The target was a putative gamma-glutamylcyclotransferase from unclassified Pelagibacteraceae.

Target sequence: MGNYFFYGTLRSISVLEKVIGKTSNHLNIIPAFAPKSELRLVIDENFPVIIFGDNYTGVDGILVKGLTDDDIARIRFFEDVEFAPKIMSVEAGGKHQKAEYFSQKGVEPSMNPWFYEEWKEQDEALTLVTTELWMQLYGKYTAEEADQYWNDVKKQAYHKYHSQQ

Starting minibinder sequence: NPFDGLTKEESEIVIAILKEMIAEGKAKLQSLIDQYEKVPKDSERGKALMAQIRATVRYIRNLYRMLRAVRAQ

The predicted pose of the binder on its target:
Amino acid sequence: MGNYFFYGTLRSISVLEKVIGKTSNHLNIIPAFAPKSELRLVIDENFPVIIFGDNYTGVDGILVKGLTDDDIARIRFFEDVEFAPKIMSVEAGGKHQKAEYFSQKGVEPSMNPWFYEEWKEQDEALTLVTTELWMQLYGKYTAEEADQYWNDVKKQAYHKYHSQQ
Amino acid sequence: NPFDGLTKEESEIVIAILKEMIAEGKAKLQSLIDQYEKVPKDSERGKALMAQIRATVRYIRNLYRMLRAVRAQ
């Protein structure tokens, strides 16, 4: 299974490349749309979760093909224990296509919508630092083991980012 | 692309207008959310506020789609 729908921070090519540890040149990446869905900011975090409802207006994202097993292992570690892979249908390339996406497992959605363009302008740079520090744990810990360090990783990323300003 | 044929200067004006409309929409959205959290969600007022929240989210999303289209020039 190599088809993924990314709607949140992994929709950023810069974040995706930081997670997989290499350029995305081997990937096919096209715009995609998930109908009857909405993005909510996760409580106490700067990233979103997708939720579904018949009256929801839909979510823009990307459909990514060609992820290797190593890429997927890194992405699953990045999504931590807070999200779980599930399958959905998205509109991409003029047709409906099945894709895996990371569904809510341990995160709690707030009432505030999450807008990708706002995050990209305001928070992408911090997210890249956070991602770099988080992915240093890959290969040393399982996601379950690493999860206990998440608050420390966020604190270190915040300090590192603001010291570089 | 509805923004094909704009000069660079025209595109920058459209981008500035869209950013202002997005900022105004976000302010309205936050006000609606703040009001919604103060009322029973199954009340007539709660239902009306949720409908306005969803309409405002759709409006902002469409503005972001327009912004992407202008920048793709």
């Amino acid at each position: 299974m190599g088809n993924y729908f990314f709607y949140g921070t992994l929709r950023s090519i810069s974040v995706l490349e930081k997670v997989i540890g290499k350029t995305s040149n081997h990937l096919n990446i096209i715009p995609a749309f998930a109908p009857k869905s909405e993005l909510r900011l996760v409580i106490d975090e700067n990233f979103p979760v997708i939720i579904f409802g018949d009256n929801y207006t839909g979510v823009d994202g990307i459909l990514v093909k060609g992820l290797t097993d190593d890429d997927i292992a890194r992405i699953r570690f990045f999504e931590d224990v807070e999200f779980a892979p599930k399958i959905m249908s998205v509109e991409a390339g003029g047709k409906h296509q099945k894709a895996e996406y990371f569904s809510q497992k341990g995160v709690e959605p707030s009432m505030n919508p999450w807008f990708y363009e706002e995050w990209k302008e305001q928070d992408e740079a911090l997210t890249l630092v956070t991602t770099e520090l988080w992915m240093q744990l890959y290969g040393k810990y399982t996601a379950e083991e690493a999860d206990q360090y998440w608050n420390d990783v966020k604190k270190q990323a915040y300090h590192k980012y603001h010291s570089q300003q | 692309n509805p923004f094909d044929g704009l000069t660079k200067e025209e595109s920058e004006i459209v981008i500035a207008i869209l950013k202002e409309m997005i900022a105004e929409g976000k302010a309205k959205l936050q006000s609606l959310i703040d009001q919604y959290e103060k009322v029973p969600k199954d009340s007539e007022r709660g239902k009306a506020l949720m409908a306005q929240i969803r309409a405002t989210v759709r409006y902002i999303r469409n503005l972001y789609r327009m912004l992407r289209a202008v920048r793709a020039q």

All structures here were computed, and every statement about binding was inferred from them rather than measured.

Step 1 made the binder mutations L29F, E37D, I60H and Y64W, which together were predicted to impair binding severely. In the starting design, L29 on helix 1 lay against the target's P113 and F115, while E37 grazed target M111. On helix 2, I60 and Y64 also met target F115, and Y64 reached target E117 as well. The variant could not be placed reliably on the target. Changing so much around one aromatic ring may have spoiled the fit, but no single mutation could be blamed. The starting design remained the template, the best design so far and the basis for the next variant.

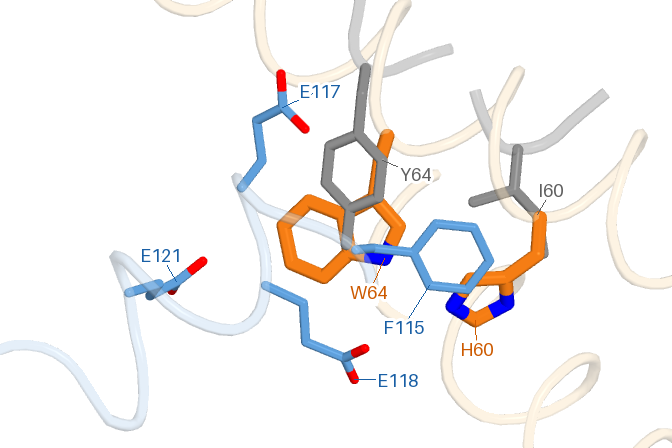
Y64W and I60H near target F115, E117, E118 and E121, with old side chains in gray, new ones in orange and target residues in blue. Here and below, any dashes link polar atoms that lie close in one sampled model; some don't hold up in repeat predictions, and the text doesn't count them.

In step 2, V57M on helix 2 was predicted to be neutral. Valine had rested on the target's P113 and F115. Methionine kept the proline contact but exchanged F115 for target E38, while binder K26 settled against F115. A longer uncharged side chain seemed tolerable here without offering an advantage, and it was not kept.

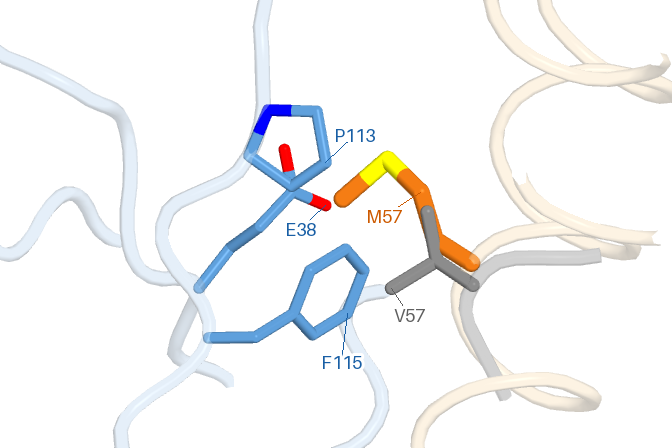
V57M with target E38, P113 and F115.

Step 3, Y64K, gave a far poorer predicted binder. The tyrosine had lain against target F115 and E117, and with lysine there was no dependable model of the complex. Although lysine could in principle pair with a glutamate, the broad aromatic surface of tyrosine was apparently worth much more.

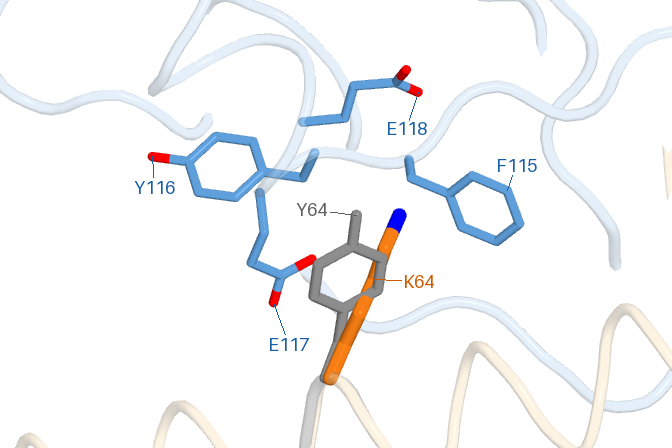
Y64K laid onto the template's pose, beside target F115, Y116, E117 and E118.

E37T, in step 4, left predicted binding essentially unchanged. This helix 1 glutamate had only brushed target M111, and threonine made no lasting contact, as would suit a position at the rim of the interface. The template stayed as it was.

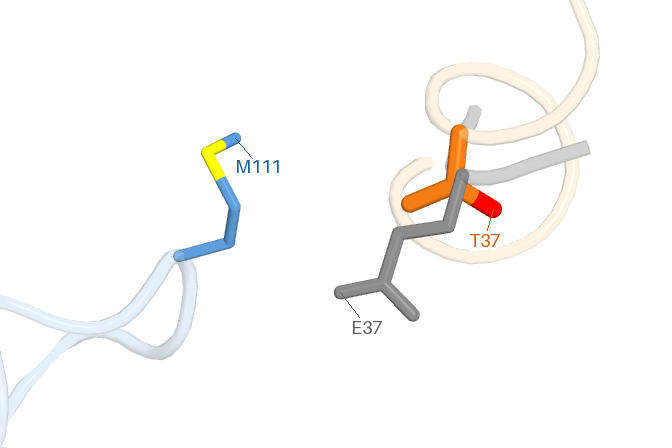
E37T and the target's M111.

Step 5 introduced M50Y on helix 2 and was predicted to improve binding. Methionine had scarcely reached target M111, whereas the tyrosine ring sat against it, and binder Q30 gained a hydrogen bond to target N112. Meanwhile, binder L29 lost touch with target F115, and binder R61 gave up its packing against target T57 and its hydrogen bond to that residue's backbone. Closer contact with the target loop at M111 and N112 may have outweighed these losses. This variant became the template.

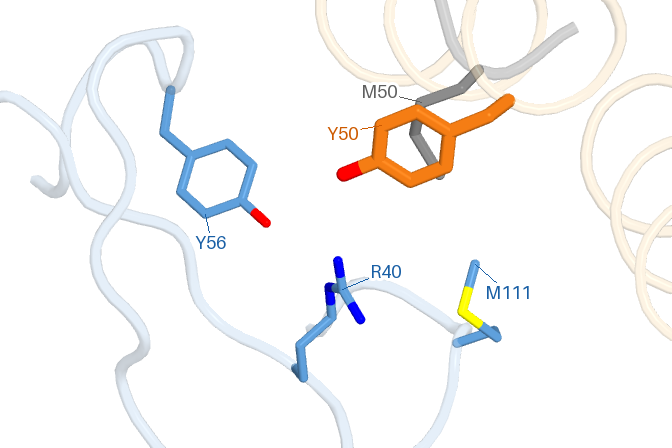
M50Y among target R40, Y56 and M111.

In step 6, L29V made no appreciable difference to predicted binding. Leucine had touched target P113, and the shorter valine had no consistent partner. That hydrophobic contact therefore seemed dispensable, though the template retained leucine.

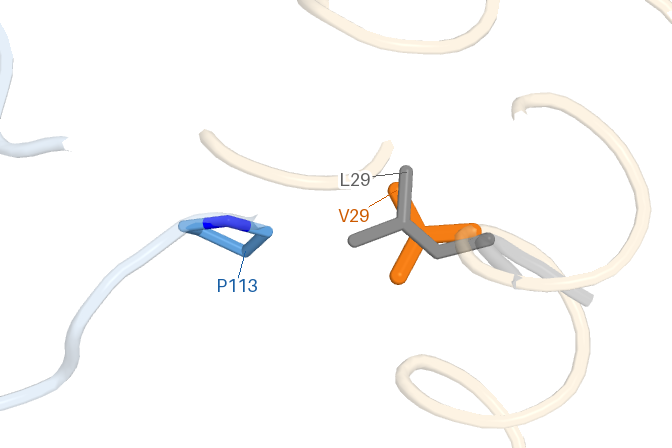
L29V beside target P113.

The mutation in step 7, R68V near the end of helix 2, was predicted to be beneficial. Arginine had formed a salt bridge with target D60, but it also sat close to the positive charge of target R11. Valine had neither interaction and rested against target E117. Relief of the repulsion plausibly repaid the loss, since the value of a salt bridge depends on the other charges around it. R68V joined M50Y in the template.

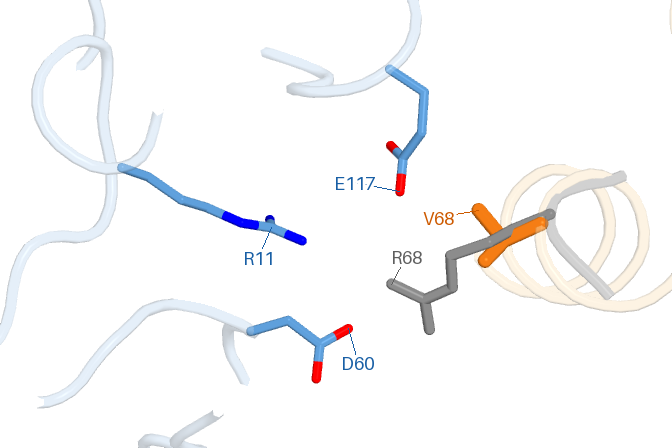
R68V with target R11, D60 and E117.

Step 8 combined E20A and S31A on helix 1 with E44P and Y59R on helix 2, and the set was predicted to be neutral. None of these positions engaged the target consistently before or after. Binder R61 gained hydrogen bonds to target T57 and the backbone of target G58, with no evident net benefit, and the mutations were not carried forward.

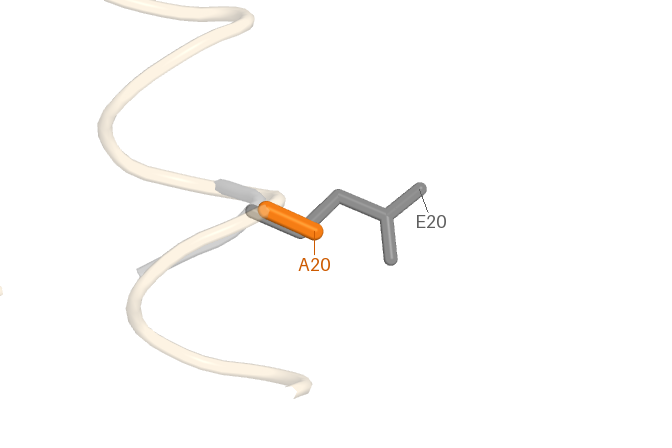
E20A, with no target residue near enough to be drawn.

Step 9 brought together K19M, L29F, I33T and Y50E, giving a poorer predicted binder. Methionine could not keep the salt bridge from K19 to target E121. The smaller, polar threonine lost the contacts of I33 with target M111 and N112, and glutamate lost those of Y50 with target Y56 and M111, which were only faint in this template. The hydrogen bond from binder Q30 to target N112 also disappeared. On the other hand, F29 lay against target N112 and P113, and binder V57 gained contact with target F115. The losses apparently dominated, although their individual costs could not be separated.

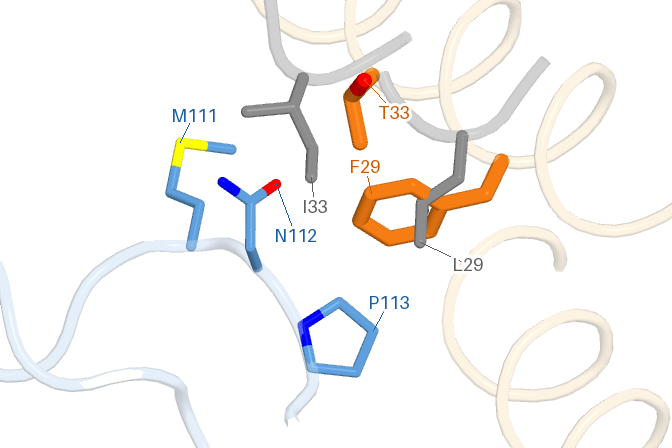
L29F and I33T beside target M111, N112 and P113.

In step 10, V57R was predicted to be strongly deleterious. The new contacts looked attractive: arginine kept valine's contact with target P113 and added a salt bridge to target E38 and a hydrogen bond to the backbone of target L39. However, it also brought its charge close to target R40. That repulsion, along with the cost of stripping water from a charged group, could explain why arginine fared badly where methionine was tolerated. The contacts did not fully account for so large an effect, especially as binder R54 was no longer close to the same target arginine.

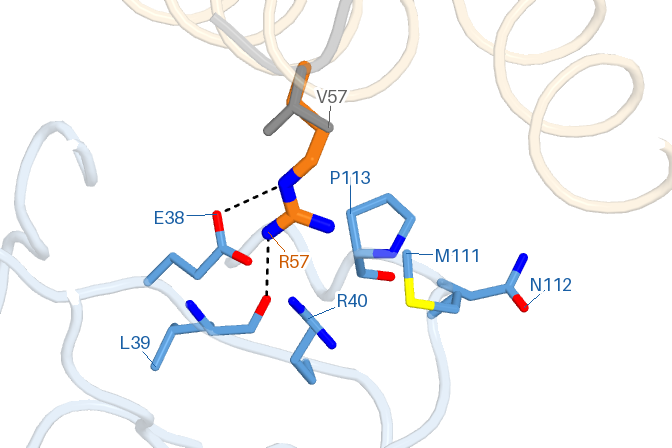
V57R among target E38, L39, R40 and P113.

Step 11, L29H, was predicted to impair binding. Histidine touched target P113 as leucine had, but farther along helix 1, Q30 lost its hydrogen bond to target N112 and I33 lost contact with that residue too. Since valine had been harmless here, the likelier problem was that a rigid, polar ring disturbed the way its neighbours met the target loop.

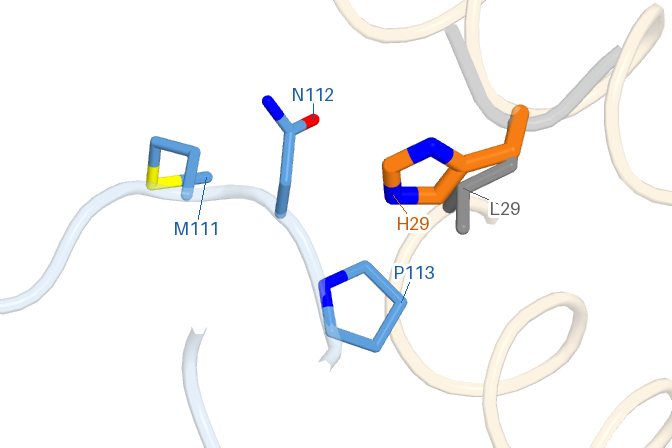
L29H with target M111, N112 and P113.

Step 12 tried L29V again, now on the template carrying V68, and it was predicted to be neutral. The contact with target P113 was lost as before. So were the salt bridge from binder K19 to target E121 and the contact of binder V68 with target E117, which suggested that neither was essential. The template was unchanged.

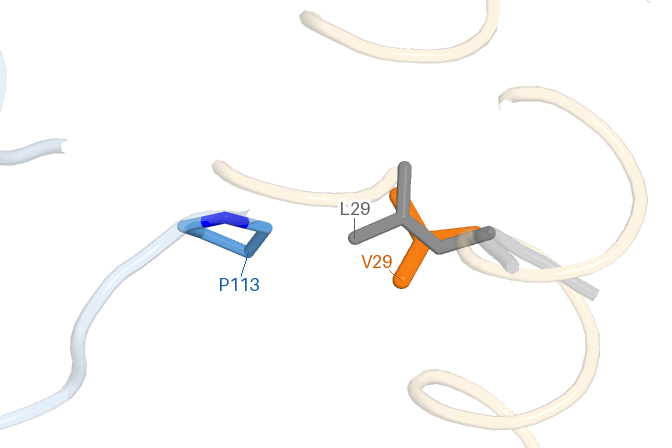
L29V and the target's P113.

Step 13 combined L29V, E37S, Y50E and R54I, and the result was a far better predicted binder. On helix 2, R54 had leaned on target Y56 and paired with target E38, while sitting near the like charge of target R40. Isoleucine lay against target N55 and Y56 with no charge conflict, and binder R61 took over the salt bridge to E38. Binder K26 and V57 both gained contact with target F115. Of the other new residues, V29 only grazed target P113, and S37 and E50 had no regular partners. Binder Q30 and I33 let go of target N112, and binder K19 of target E121.

R54I was a plausible source of the gain, echoing R68V in removing an arginine from beside a target arginine, but it was never tested alone. The tyrosine at position 50, helpful earlier, was evidently not required in this setting. All four mutations entered the template.

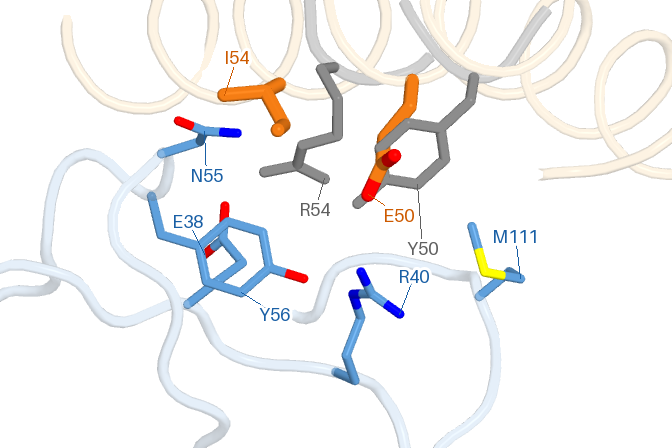
R54I and Y50E with target E38, R40, N55, Y56 and M111.

In step 14, I33N, V57K, I60Y and Y64D were together predicted to be highly deleterious. In the template, I33 had covered target M111, while V57, I60 and Y64 clustered around target F115. With polar or charged groups at all these positions, no credible binding arrangement emerged. The result agreed with the earlier single mutations that put a charge at 57 or 64, though it isolated no cause.

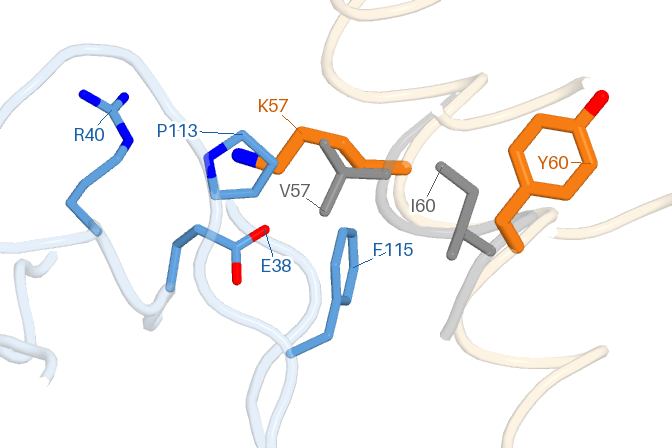
V57K and I60Y laid onto the template's pose, near target E38, R40, P113 and F115.

K26Y on helix 1, in step 15, yielded a poorer predicted binder. Lysine had lain along target F115 and formed a salt bridge with target E118. Tyrosine touched both and hydrogen bonded to the glutamate, but offered no opposite charge. Binder R61 also shifted to target T57 and G58, leaving target E38, F115 and the backbone of W114. Either the lost charge pair or this rearrangement could have been responsible.

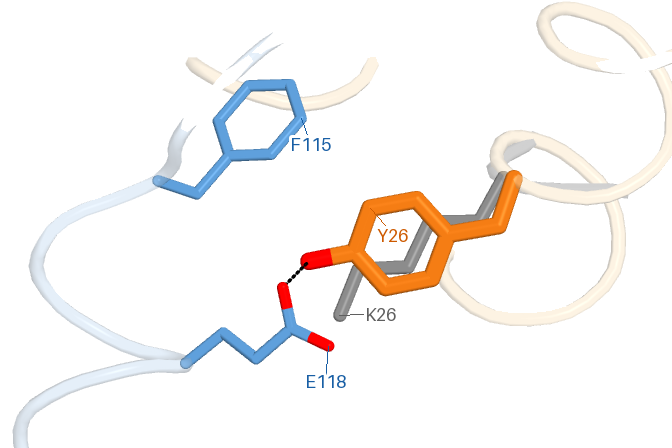
K26Y beside target F115 and E118.

Step 16 made the mutation I60M, which was predicted to be deleterious. Both side chains met target F115, so the visible differences lay elsewhere. Binder K26, I54 and R61 lost their respective contacts with target F115, N55 and E38, while binder K19, V29 and I33 gained contacts with target E121, P113 and N112. Perhaps the branched isoleucine seated the helices more favorably than the flexible methionine did, and it was retained.

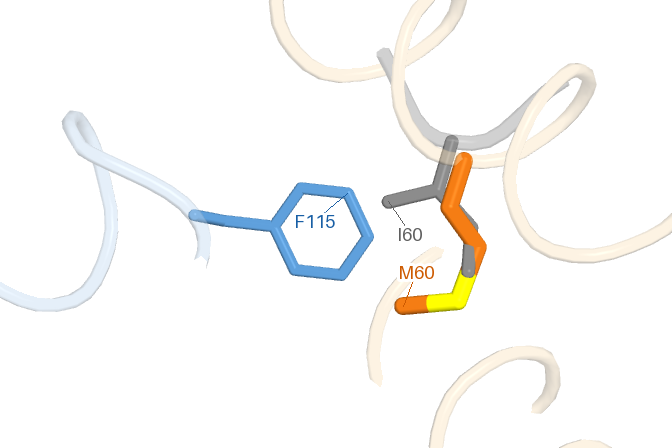
I60M against target F115.

In step 17, the helix 2 mutations I54V, R58V, Y64A and R65A were predicted to impair binding greatly. I54 and R58 had covered the target loop from N55 to T57, Y64 had met target F115 and E117, and R65 had paired with target D60. Every replacement was smaller, and the variant's position on the target became uncertain. The combined loss of packing surface and a salt bridge was a likely reason.

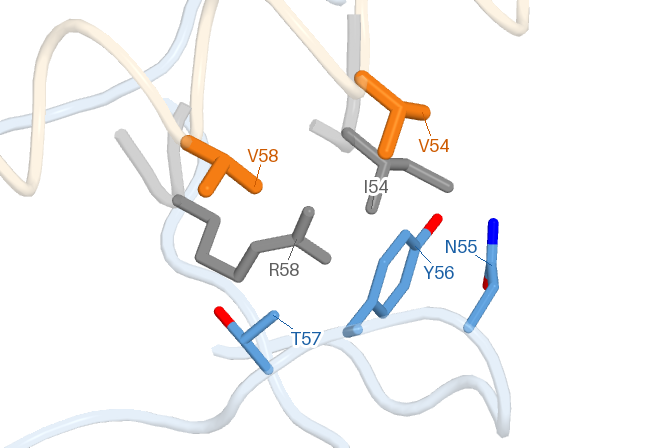
I54V and R58V with target N55, Y56 and T57.

Step 18 combined K26N, I33Y, Y36W and R61K and produced a much poorer predicted binder. Binder K26 had paired with target E118, and I33 and Y36 had rested on target M111. Binder R61 had joined target E38, F115 and the backbone of W114. No trustworthy complex was obtained for the variant. Lysine keeps arginine's charge but lacks its flat, hydrogen-bonding guanidinium group, which may have mattered, as may the missing charge at 26 or the added bulk at 33 and 36.

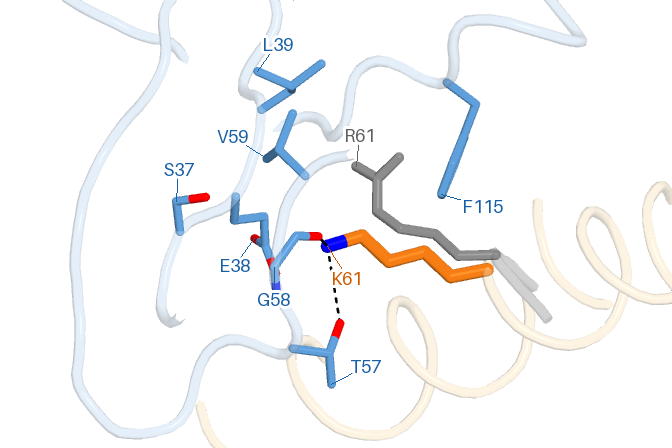
R61K among target E38, T57, G58 and F115.

The best design overall was the template from step 13. It was a far better predicted binder than the start, with a confidently modelled interface, and it differed from the start by L29V, E37S, M50E, R54I and R68V.

Final sequence: NPFDGLTKEESEIVIAILKEMIAEGKAKVQSLIDQYSKVPKDSERGKALEAQIIATVRYIRNLYRMLVAVRAQ

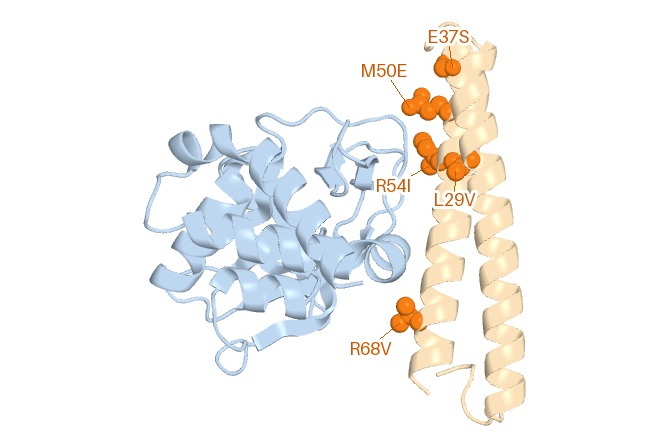
The whole final complex, with the target in pale blue, the binder in pale orange and side chains that differ from the start as orange spheres.

The predictions favored a binder that surrounded target F115 and its neighbours P113 and E117 with uncharged packing surface: valine or methionine at 57, isoleucine rather than methionine at 60, and tyrosine at 64. Beside this core, binder I33 and Y36 covered target M111, and binder I54 and R58 covered the target loop from N55 to T57, although those positions were changed only in groups.

Positive charge was favored where it met an acidic partner, with binder K26, R61 and R65 pairing with target E118, E38 and D60, respectively. Of these, only K26 was tested alone. Near the target's own R11 and R40, the predictions preferred aliphatic side chains to arginine, at binder positions 68 and 57 and probably at 54. Positions 37 and 50 needed no lasting contact in the best design, and 29 accepted leucine or valine. The changes to avoid, by these predictions, were a positive charge at 57 or 64, histidine at 29, tyrosine in place of the lysine at 26, and wholesale trimming of the contact face of helix 2.